Student: Which surface does this minibinder cover? The target is the Immunity MXAN-0049 protein domain-containing protein from Cystobacterineae.

Target sequence: MTVQGRYFKLYDDMSIRGRWDLRFPLFKDGGDSGSREDDDERELFDTWRFNEGRVLELERPIRLTMKPAGLALEFSEAMGTPIVHRRVVSLFERLGLQKEVQFIPVEVEGQTEPWFIFNALRIIRCIDDARCEEVLYWQPEDNRPDKVGQYRDVAGLRVDPEKIGDAHIFRPWGWKVVLIVSEYVKQAMEAEGITGIKFLEV

Starting binder sequence: SKNLSVEQVAEIVLTMLKGGFTDEQWKDYPDLTEAERQKFASIVKTYRDAKSDSDEDKFKRREALRDLLNLIQQVIF

Here is the predicted structure of the unmutated complex.
Amino acid sequence: MTVQGRYFKLYDDMSIRGRWDLRFPLFKDGGDSGSREDDDERELFDTWRFNEGRVLELERPIRLTMKPAGLALEFSEAMGTPIVHRRVVSLFERLGLQKEVQFIPVEVEGQTEPWFIFNALRIIRCIDDARCEEVLYWQPEDNRPDKVGQYRDVAGLRVDPEKIGDAHIFRPWGWKVVLIVSEYVKQAMEAEGITGIKFLEV
Amino acid sequence: SKNLSVEQVAEIVLTMLKGGFTDEQWKDYPDLTEAERQKFASIVKTYRDAKSDSDEDKFKRREALRDLLNLIQQVIF
């Protein structure tokens, strides 16, 4: 009998009352980051670069803003990008998993503790089409040759453990909007009491 | 498409959140299906209908914005 690994989508718990709501700055024009005076350093929606499985070197520091004061959560998503407390970094170091994730320091408005972007570095071809509720692929006739072979839509995501190997933190190739962790990581984060997390088995 | 600048993405988001794209604006995205355009419209409607400062409406706006960004990444970027 072969025991297959279990894997979970990791995302933030939006049901927590009074939770904070973190934002990347969009424009210099007077938003929360409007106190910066440099037109060439406008910070825009650039959250997709953190889904690409590549180590990033930022040209300038990132400062996240928040709505009125709210409950800080050790894991939360700013526009879909995971933002984590130092405790998550320390946990991953203790687990020996620090090479699977780049932790990029960020400033968070109103916070003195260190916070980090969670940039997962592994991209894996792991989607099990037959077990998903529905998959659609980009086709040649869609006039997006750059996307052919990638997923256009995935409903009821399921993964194939045999394709994942020893990875603990990754995003699916062709469907990088989802962050997946192994059961080992899920259990470790739960045992550490990391706030703000939710999991959905895939 | 995948060569969109961050400024172009922000402009798309802000335009959609104001009330969605006009038919003329949709002409810049001829590869999208009607079903996909309706997904965008549904997300924008959810965002705009959630007008209050209640926790429920804040949650709806936050989810809609995340859904909008994901859909842009999936079918435009």
């Amino acid at each position: 009998m072969t025991v297959q690994g279990r894997y979970f989508k990791l995302y933030d718990d939006m049901s927590i009352r009074g939770r904070w709501d973190l934002r990347f700055p969009l424009f210099k024009d007077g938003g929360d980051s409007g106190s910066r005076e440099d037109d060439d350093e406008r910070e825009l929606f650039d959250t997709w670069r953190f889904n690409e499985g590549r180590v990033l070197e930022l040209e300038r520091p990132i400062r996240l803003t928040m709505k009125p004061a709210g409950l800080a959560l050790e894991f939360s998503e700013a526009m879909g990008t995971p933002i984590v407390h130092r405790r998550v970094v320390s946990l991953f170091e203790r687990l020996g998993l620090q090479k699977e994730v780049q932790f990029i320091p960020v400033e968070v408005e109103g916070q003195t503790e260190p916070w980090f972007i969670f940039n997962a570095l592994r991209i894996i071809r792991c989607i099990d089409d037959a077990r998903c509720e529905e998959v659609l692929y980009w086709q040649p006739e869609d006039n997006r040759p750059d996307k052919v072979g990638q997923y256009r839509d995935v409903a009821g995501l399921r993964v194939d453990p045999e394709k994942i190997g020893d990875a603990h933190i990754f995003r699916p190739w062709g469907w990088k909007v989802v962050l997946i962790v192994s059961e080992y990581v899920k259990q470790a984060m739960e045992a550490e009491g990391i706030t703000g997390i939710k999991f959905l088995e895939v | 498409s995948k060569n969109l600048s961050v400024e172009q993405v922000a402009e798309i988001v802000l335009t959609m959140l104001k009330g969605g794209f006009t038919d003329e604006q949709w002409k810049d995205y001829p590869d999208l299906t009607e079903a996909e355009r309706q997904k965008f419209a549904s997300i924008v409607k959810t965002y705009r209908d959630a007008k209050s400062d209640s926790d429920e409406d804040k949650f709806k706006r936050r989810e809609a914005l995340r859904d909008l960004l994901n859909l842009i990444q999936q079918v435009i970027f």

Tutor: It covers several loops and parts of nearby helices and strands, where exposed methionines and aromatic rings lie among charged residues. All the structures and binding outcomes we discuss are computed, not measured. Each design is built from and compared with the best so far, which we call the parent sequence.

Student: What happens with binder Ile76 to Tyr?

Tutor: Ile76, in helix 4, makes a backbone hydrogen bond with target Arg144. The design scores below the parent sequence. The binder shifts, Tyr76 only grazes Arg144, and binder Val75 loses target Trp138. The larger ring may fit poorly here.

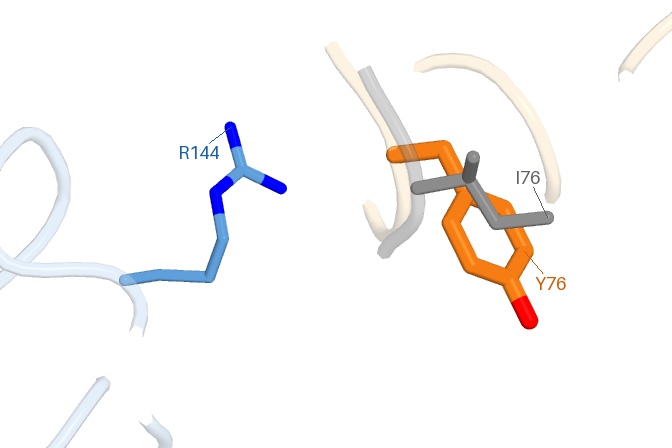
Binder Ile76 to Tyr, with the old side chain gray, the new one orange and target Arg144 blue. Each close-up shows one of several predicted models, with close polar atoms joined by dashes; the text follows the consensus of the predictions, so the two can differ.

Student: And binder Glu11 to Lys with Phe59 to Glu?

Tutor: Glu11 in helix 1 has no steady partner, while Phe59 in helix 4 rests against target Met14. This pair scores far below the parent sequence, with no reliable placement for the binder. Putting a charge against methionine may be costly, though either edit could be responsible.

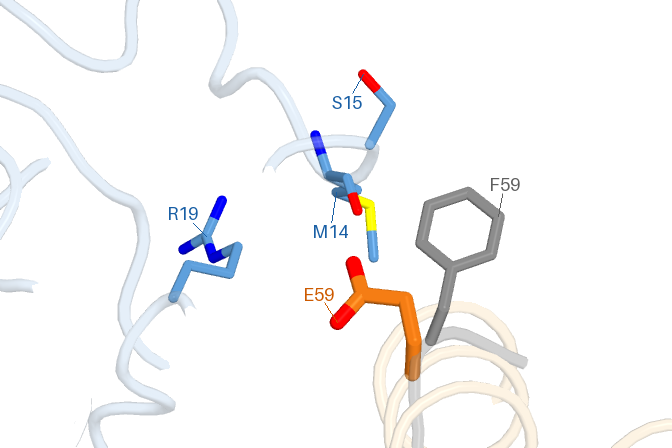
Binder Phe59 to Glu, overlaid on the earlier pose, with target Met14, Ser15 and Arg19.

Student: What about binder Glu63 to Gly?

Tutor: Glu63, in helix 4, also touches target Met14. With glycine, the design scores below the parent sequence and its pose is uncertain. Glycine offers no side chain for packing and may loosen the helix.

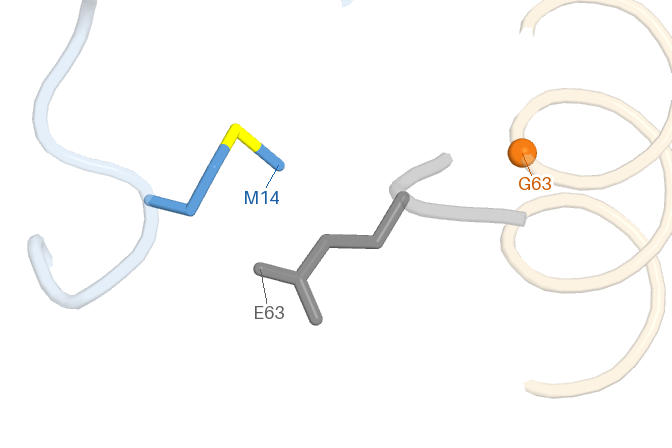
Binder Glu63 to Gly beside target Met14.

Student: How does binder Gln73 to Glu fare?

Tutor: Gln73, in helix 4, lies against target Trp48 and hydrogen-bonds to target Asn51. Glutamate scores below the parent sequence, leaving no dependable pose. It has a similar shape, so the site probably prefers a neutral amide that can donate a hydrogen bond.

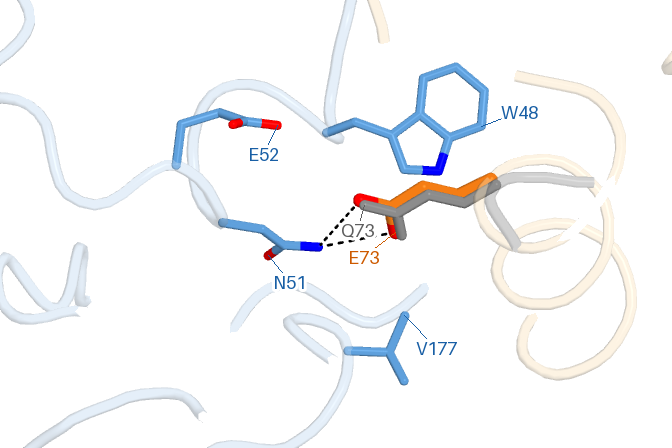
Binder Gln73 to Glu among target Trp48, Asn51, Glu52 and Val177.

Student: Suppose binder Glu11 goes to Phe and Leu65 to Tyr?

Tutor: Glu11 lacks a steady contact, and Leu65 in helix 4 just brushes target Met79. The result scores far below the parent sequence. The binder cannot be placed with confidence, so the contacts do not explain which ring causes trouble.

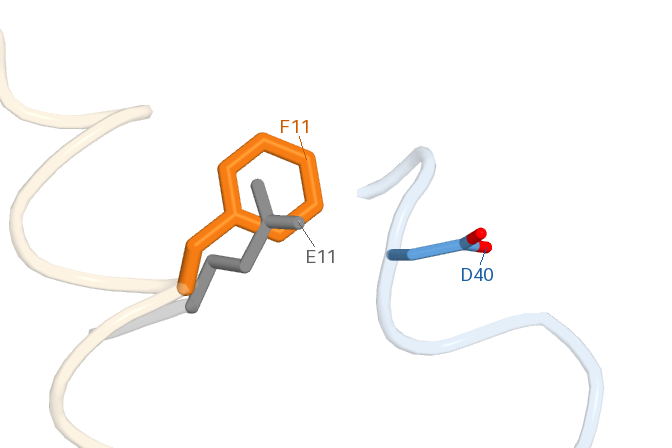
Binder Glu11 to Phe with target Asp40.

Student: What does binder Asp55 to Met do?

Tutor: Asp55, in helix 4, forms a salt bridge with target Arg17. Methionine scores far below the parent sequence, and no clear pose emerges. An uncharged side chain cannot keep that bridge, which likely contributes.

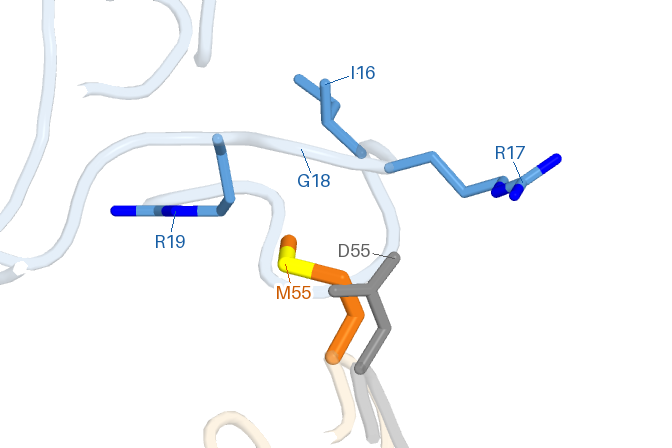
Binder Asp55 to Met, overlaid on the earlier pose, near target Arg17 and Arg19.

Student: And binder Arg62 to Tyr with Leu69 to Val?

Tutor: Both sit in helix 4. Arg62 meets target Met14, Asp21 and the similarly charged Arg19, while Leu69 touches target Met79. Together the edits score far below the parent sequence, without a trustworthy pose. Tyrosine loses the positive charge near Asp21, and valine may fall short of Met79, but their effects cannot be separated.

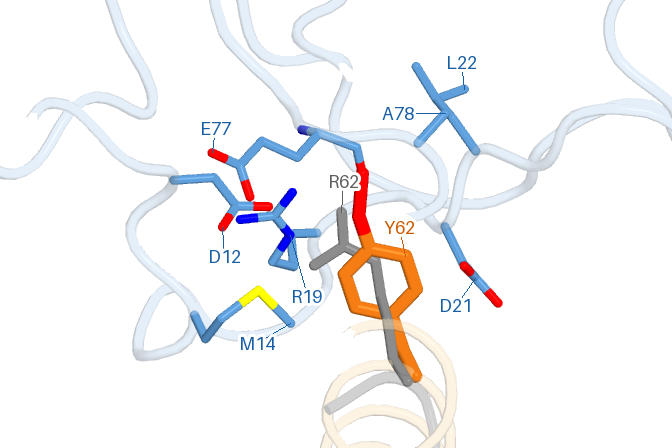
Binder Arg62 to Tyr near target Met14, Arg19 and Asp21.

Student: What about binder Leu32 to Val with Phe77 to Leu?

Tutor: Both are loop residues. Leu32 grazes target Arg152, while Phe77 rests on target Trp48 and makes a backbone hydrogen bond with target Arg144. This design scores far above the parent sequence and replaces it. The new residues keep those contacts, and binder Arg62 gains a hydrogen bond to the backbone of target Met14. Leucine may fit Trp48 more comfortably, but neither edit alone can take the credit.

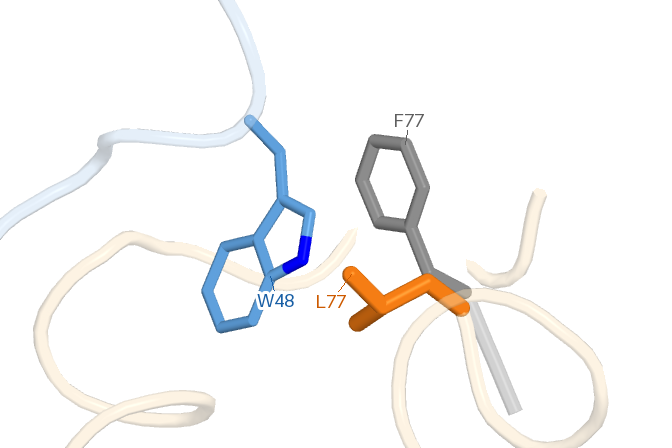
Binder Phe77 to Leu beside target Trp48.

Student: How do binder Ala10 to Tyr and Ile76 to Asp fare together?

Tutor: Ala10, in helix 1, has no steady contact, and Ile76 has its backbone bond to target Arg144. They score far below the parent sequence, with the binder's position unresolved. Crowding by tyrosine could be responsible, as could placing aspartate, a poor helix former, in helix 4.

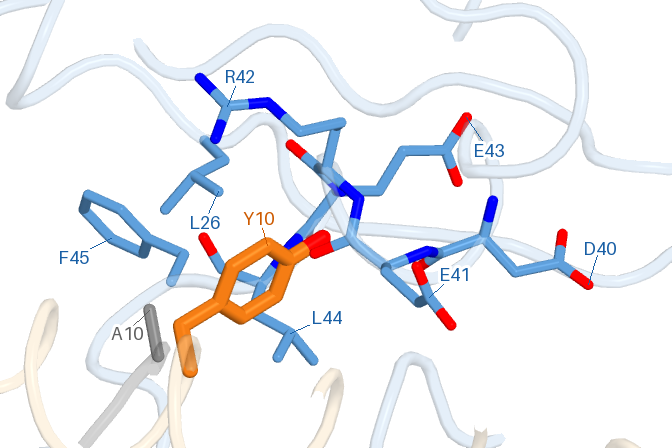
Binder Ala10 to Tyr, overlaid on the earlier pose, near target Leu26, Leu44 and Phe45.

Student: And binder Lys2 to Arg?

Tutor: Lys2, in the opening loop, scarcely reaches target Arg144. Arginine scores above the parent sequence and is carried forward. Binder Val13 gains contact with target Phe45, while binder Ile76 loses its backbone bond. Arg2 itself sits near Arg144, where like charges should repel, so its own contacts do not explain the gain.

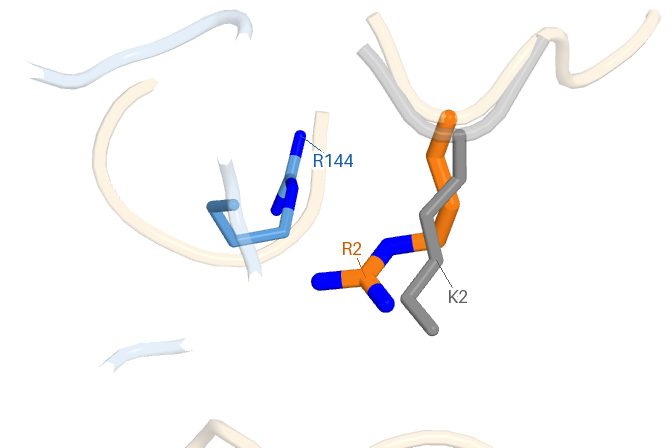
Binder Lys2 to Arg beside target Arg144.

Student: What follows from binder Leu77 to Met?

Tutor: Leu77 lies against target Trp48, with a backbone bond to target Arg144. The design scores below the parent sequence, although both contacts persist and binder Arg66 gains a salt bridge with target Asp12. Perhaps branched leucine suits the ring better than flexible methionine.

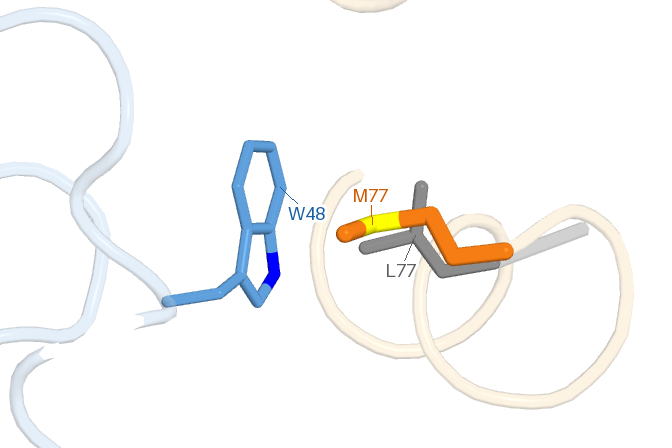
Binder Leu77 to Met beside target Trp48.

Student: What about binder Val6 to Glu?

Tutor: Val6, in helix 1, nestles against target Leu44 and Asp46. Glutamate scores below the parent sequence. It lies near target Glu43, and contacts rearrange elsewhere, with binder Val13 losing target Phe45. Charge repulsion and lost nonpolar packing are plausible causes.

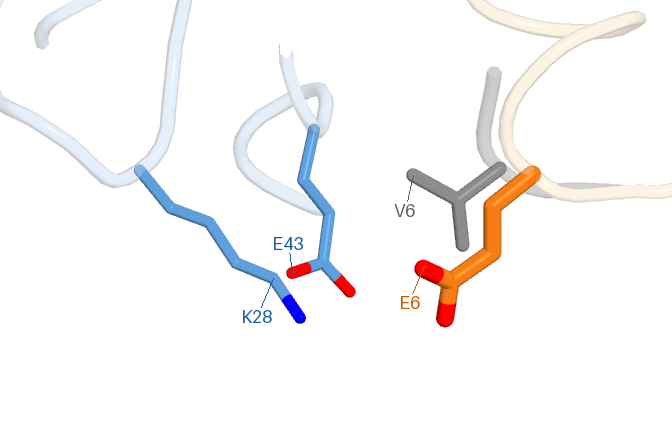
Binder Val6 to Glu, with the old binder overlaid on the new pose, near target Lys28 and Glu43.

Student: And binder Asp55 to Gln?

Tutor: Asp55 now both packs against target Arg17 and forms a salt bridge with it. This edit scores below the parent sequence. Gln55 merely brushes target Gly18, and binder Arg62 loses its hydrogen bond to target Met14. Since methionine also fell short, the negative charge probably matters.

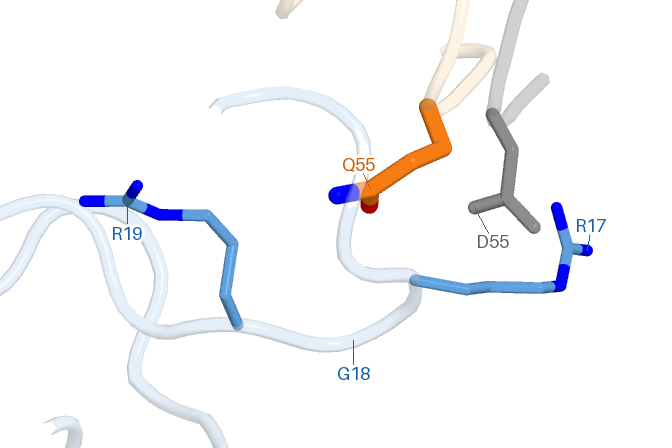
Binder Asp55 to Gln near target Arg17, Gly18 and Arg19.

Student: Suppose binder Asp31 goes to Leu and Leu65 to Phe?

Tutor: Asp31, in a loop, has a salt bridge with target Arg144 and a backbone bond with target Arg152. Leu65 now rests on target Met79. The pair scores far below the parent sequence. Leu31 keeps the backbone bond and touches target Asn143 and Arg144, but the bridge is gone. Phe65 leaves Met79 and only skims target Arg23. Either loss could matter.

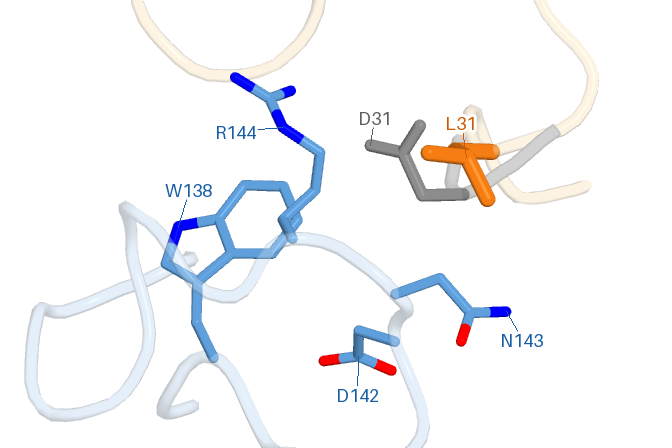
Binder Asp31 to Leu among target Trp138, Asp142, Asn143 and Arg144.

Student: How does binder Ala10 to Asn fare?

Tutor: Ala10 now touches target Phe27 and Phe45. Asparagine scores about level with the parent sequence, so alanine stays. Asn10 retains only Phe45, suggesting that a modestly larger side chain is tolerated but adds little.

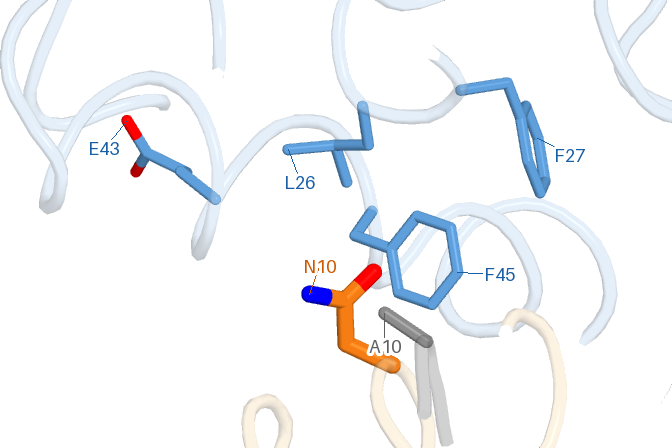
Binder Ala10 to Asn near target Leu26, Phe27, Glu43 and Phe45.

Student: And binder Val9 to Lys?

Tutor: Val9, in helix 1, makes only glancing contact with target Phe45 and Trp48. The design scores above the parent sequence and takes its place. Lys9 lies along target Trp48 and Asp46, forming a salt bridge with the latter, and binder Glu7 gains contact with target Leu44. Lysine's long carbon chain probably covers the ring while its charged tip reaches the acid.

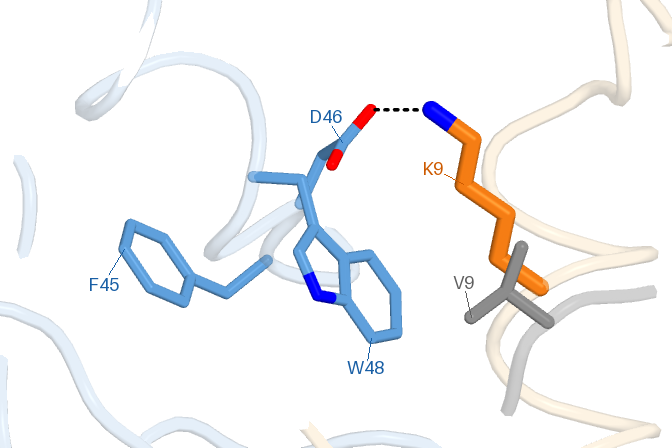
Binder Val9 to Lys beside target Phe45, Asp46 and Trp48.

Student: Which design is best overall?

Tutor: The binder combining Lys2 to Arg, Val9 to Lys, Leu32 to Val and Phe77 to Leu. It scores far above the start, and its interface is confidently predicted.

Its sequence is: SRNLSVEQKAEIVLTMLKGGFTDEQWKDYPDVTEAERQKFASIVKTYRDAKSDSDEDKFKRREALRDLLNLIQQVIL

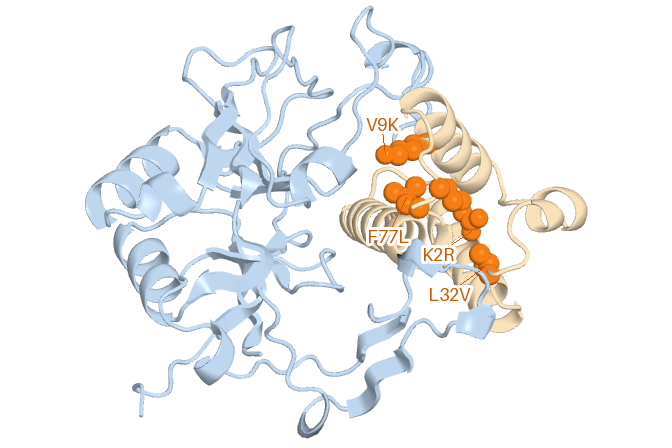
The final complex, with the target pale blue, the binder pale orange and side chains that differ from the start as orange spheres.

Student: So what does this target want from a binder?

Tutor: The predictions favor a helix 4 that covers the exposed nonpolar side chains. Binder Phe59, Arg62 and Glu63 gather around target Met14, while binder Leu65 and Leu69 cover target Met79. Near target Trp48, they favor a neutral amide at binder position 73 and leucine over methionine at the terminal position 77.

They also favor complementary charges: binder Lys9 with target Asp46, binder Asp55 with target Arg17 and, less certainly, binder Asp31 with target Arg144. Valine suits binder position 6, and arginine is preferred at 2 for unclear reasons.

In the binder, the predictions argue against glutamate at 6 or 73, glycine at 63, tyrosine at 76 and removing the charge at 55. Aromatic rings at 10, 11, 62 and 65 also look risky, though each appears only alongside another edit.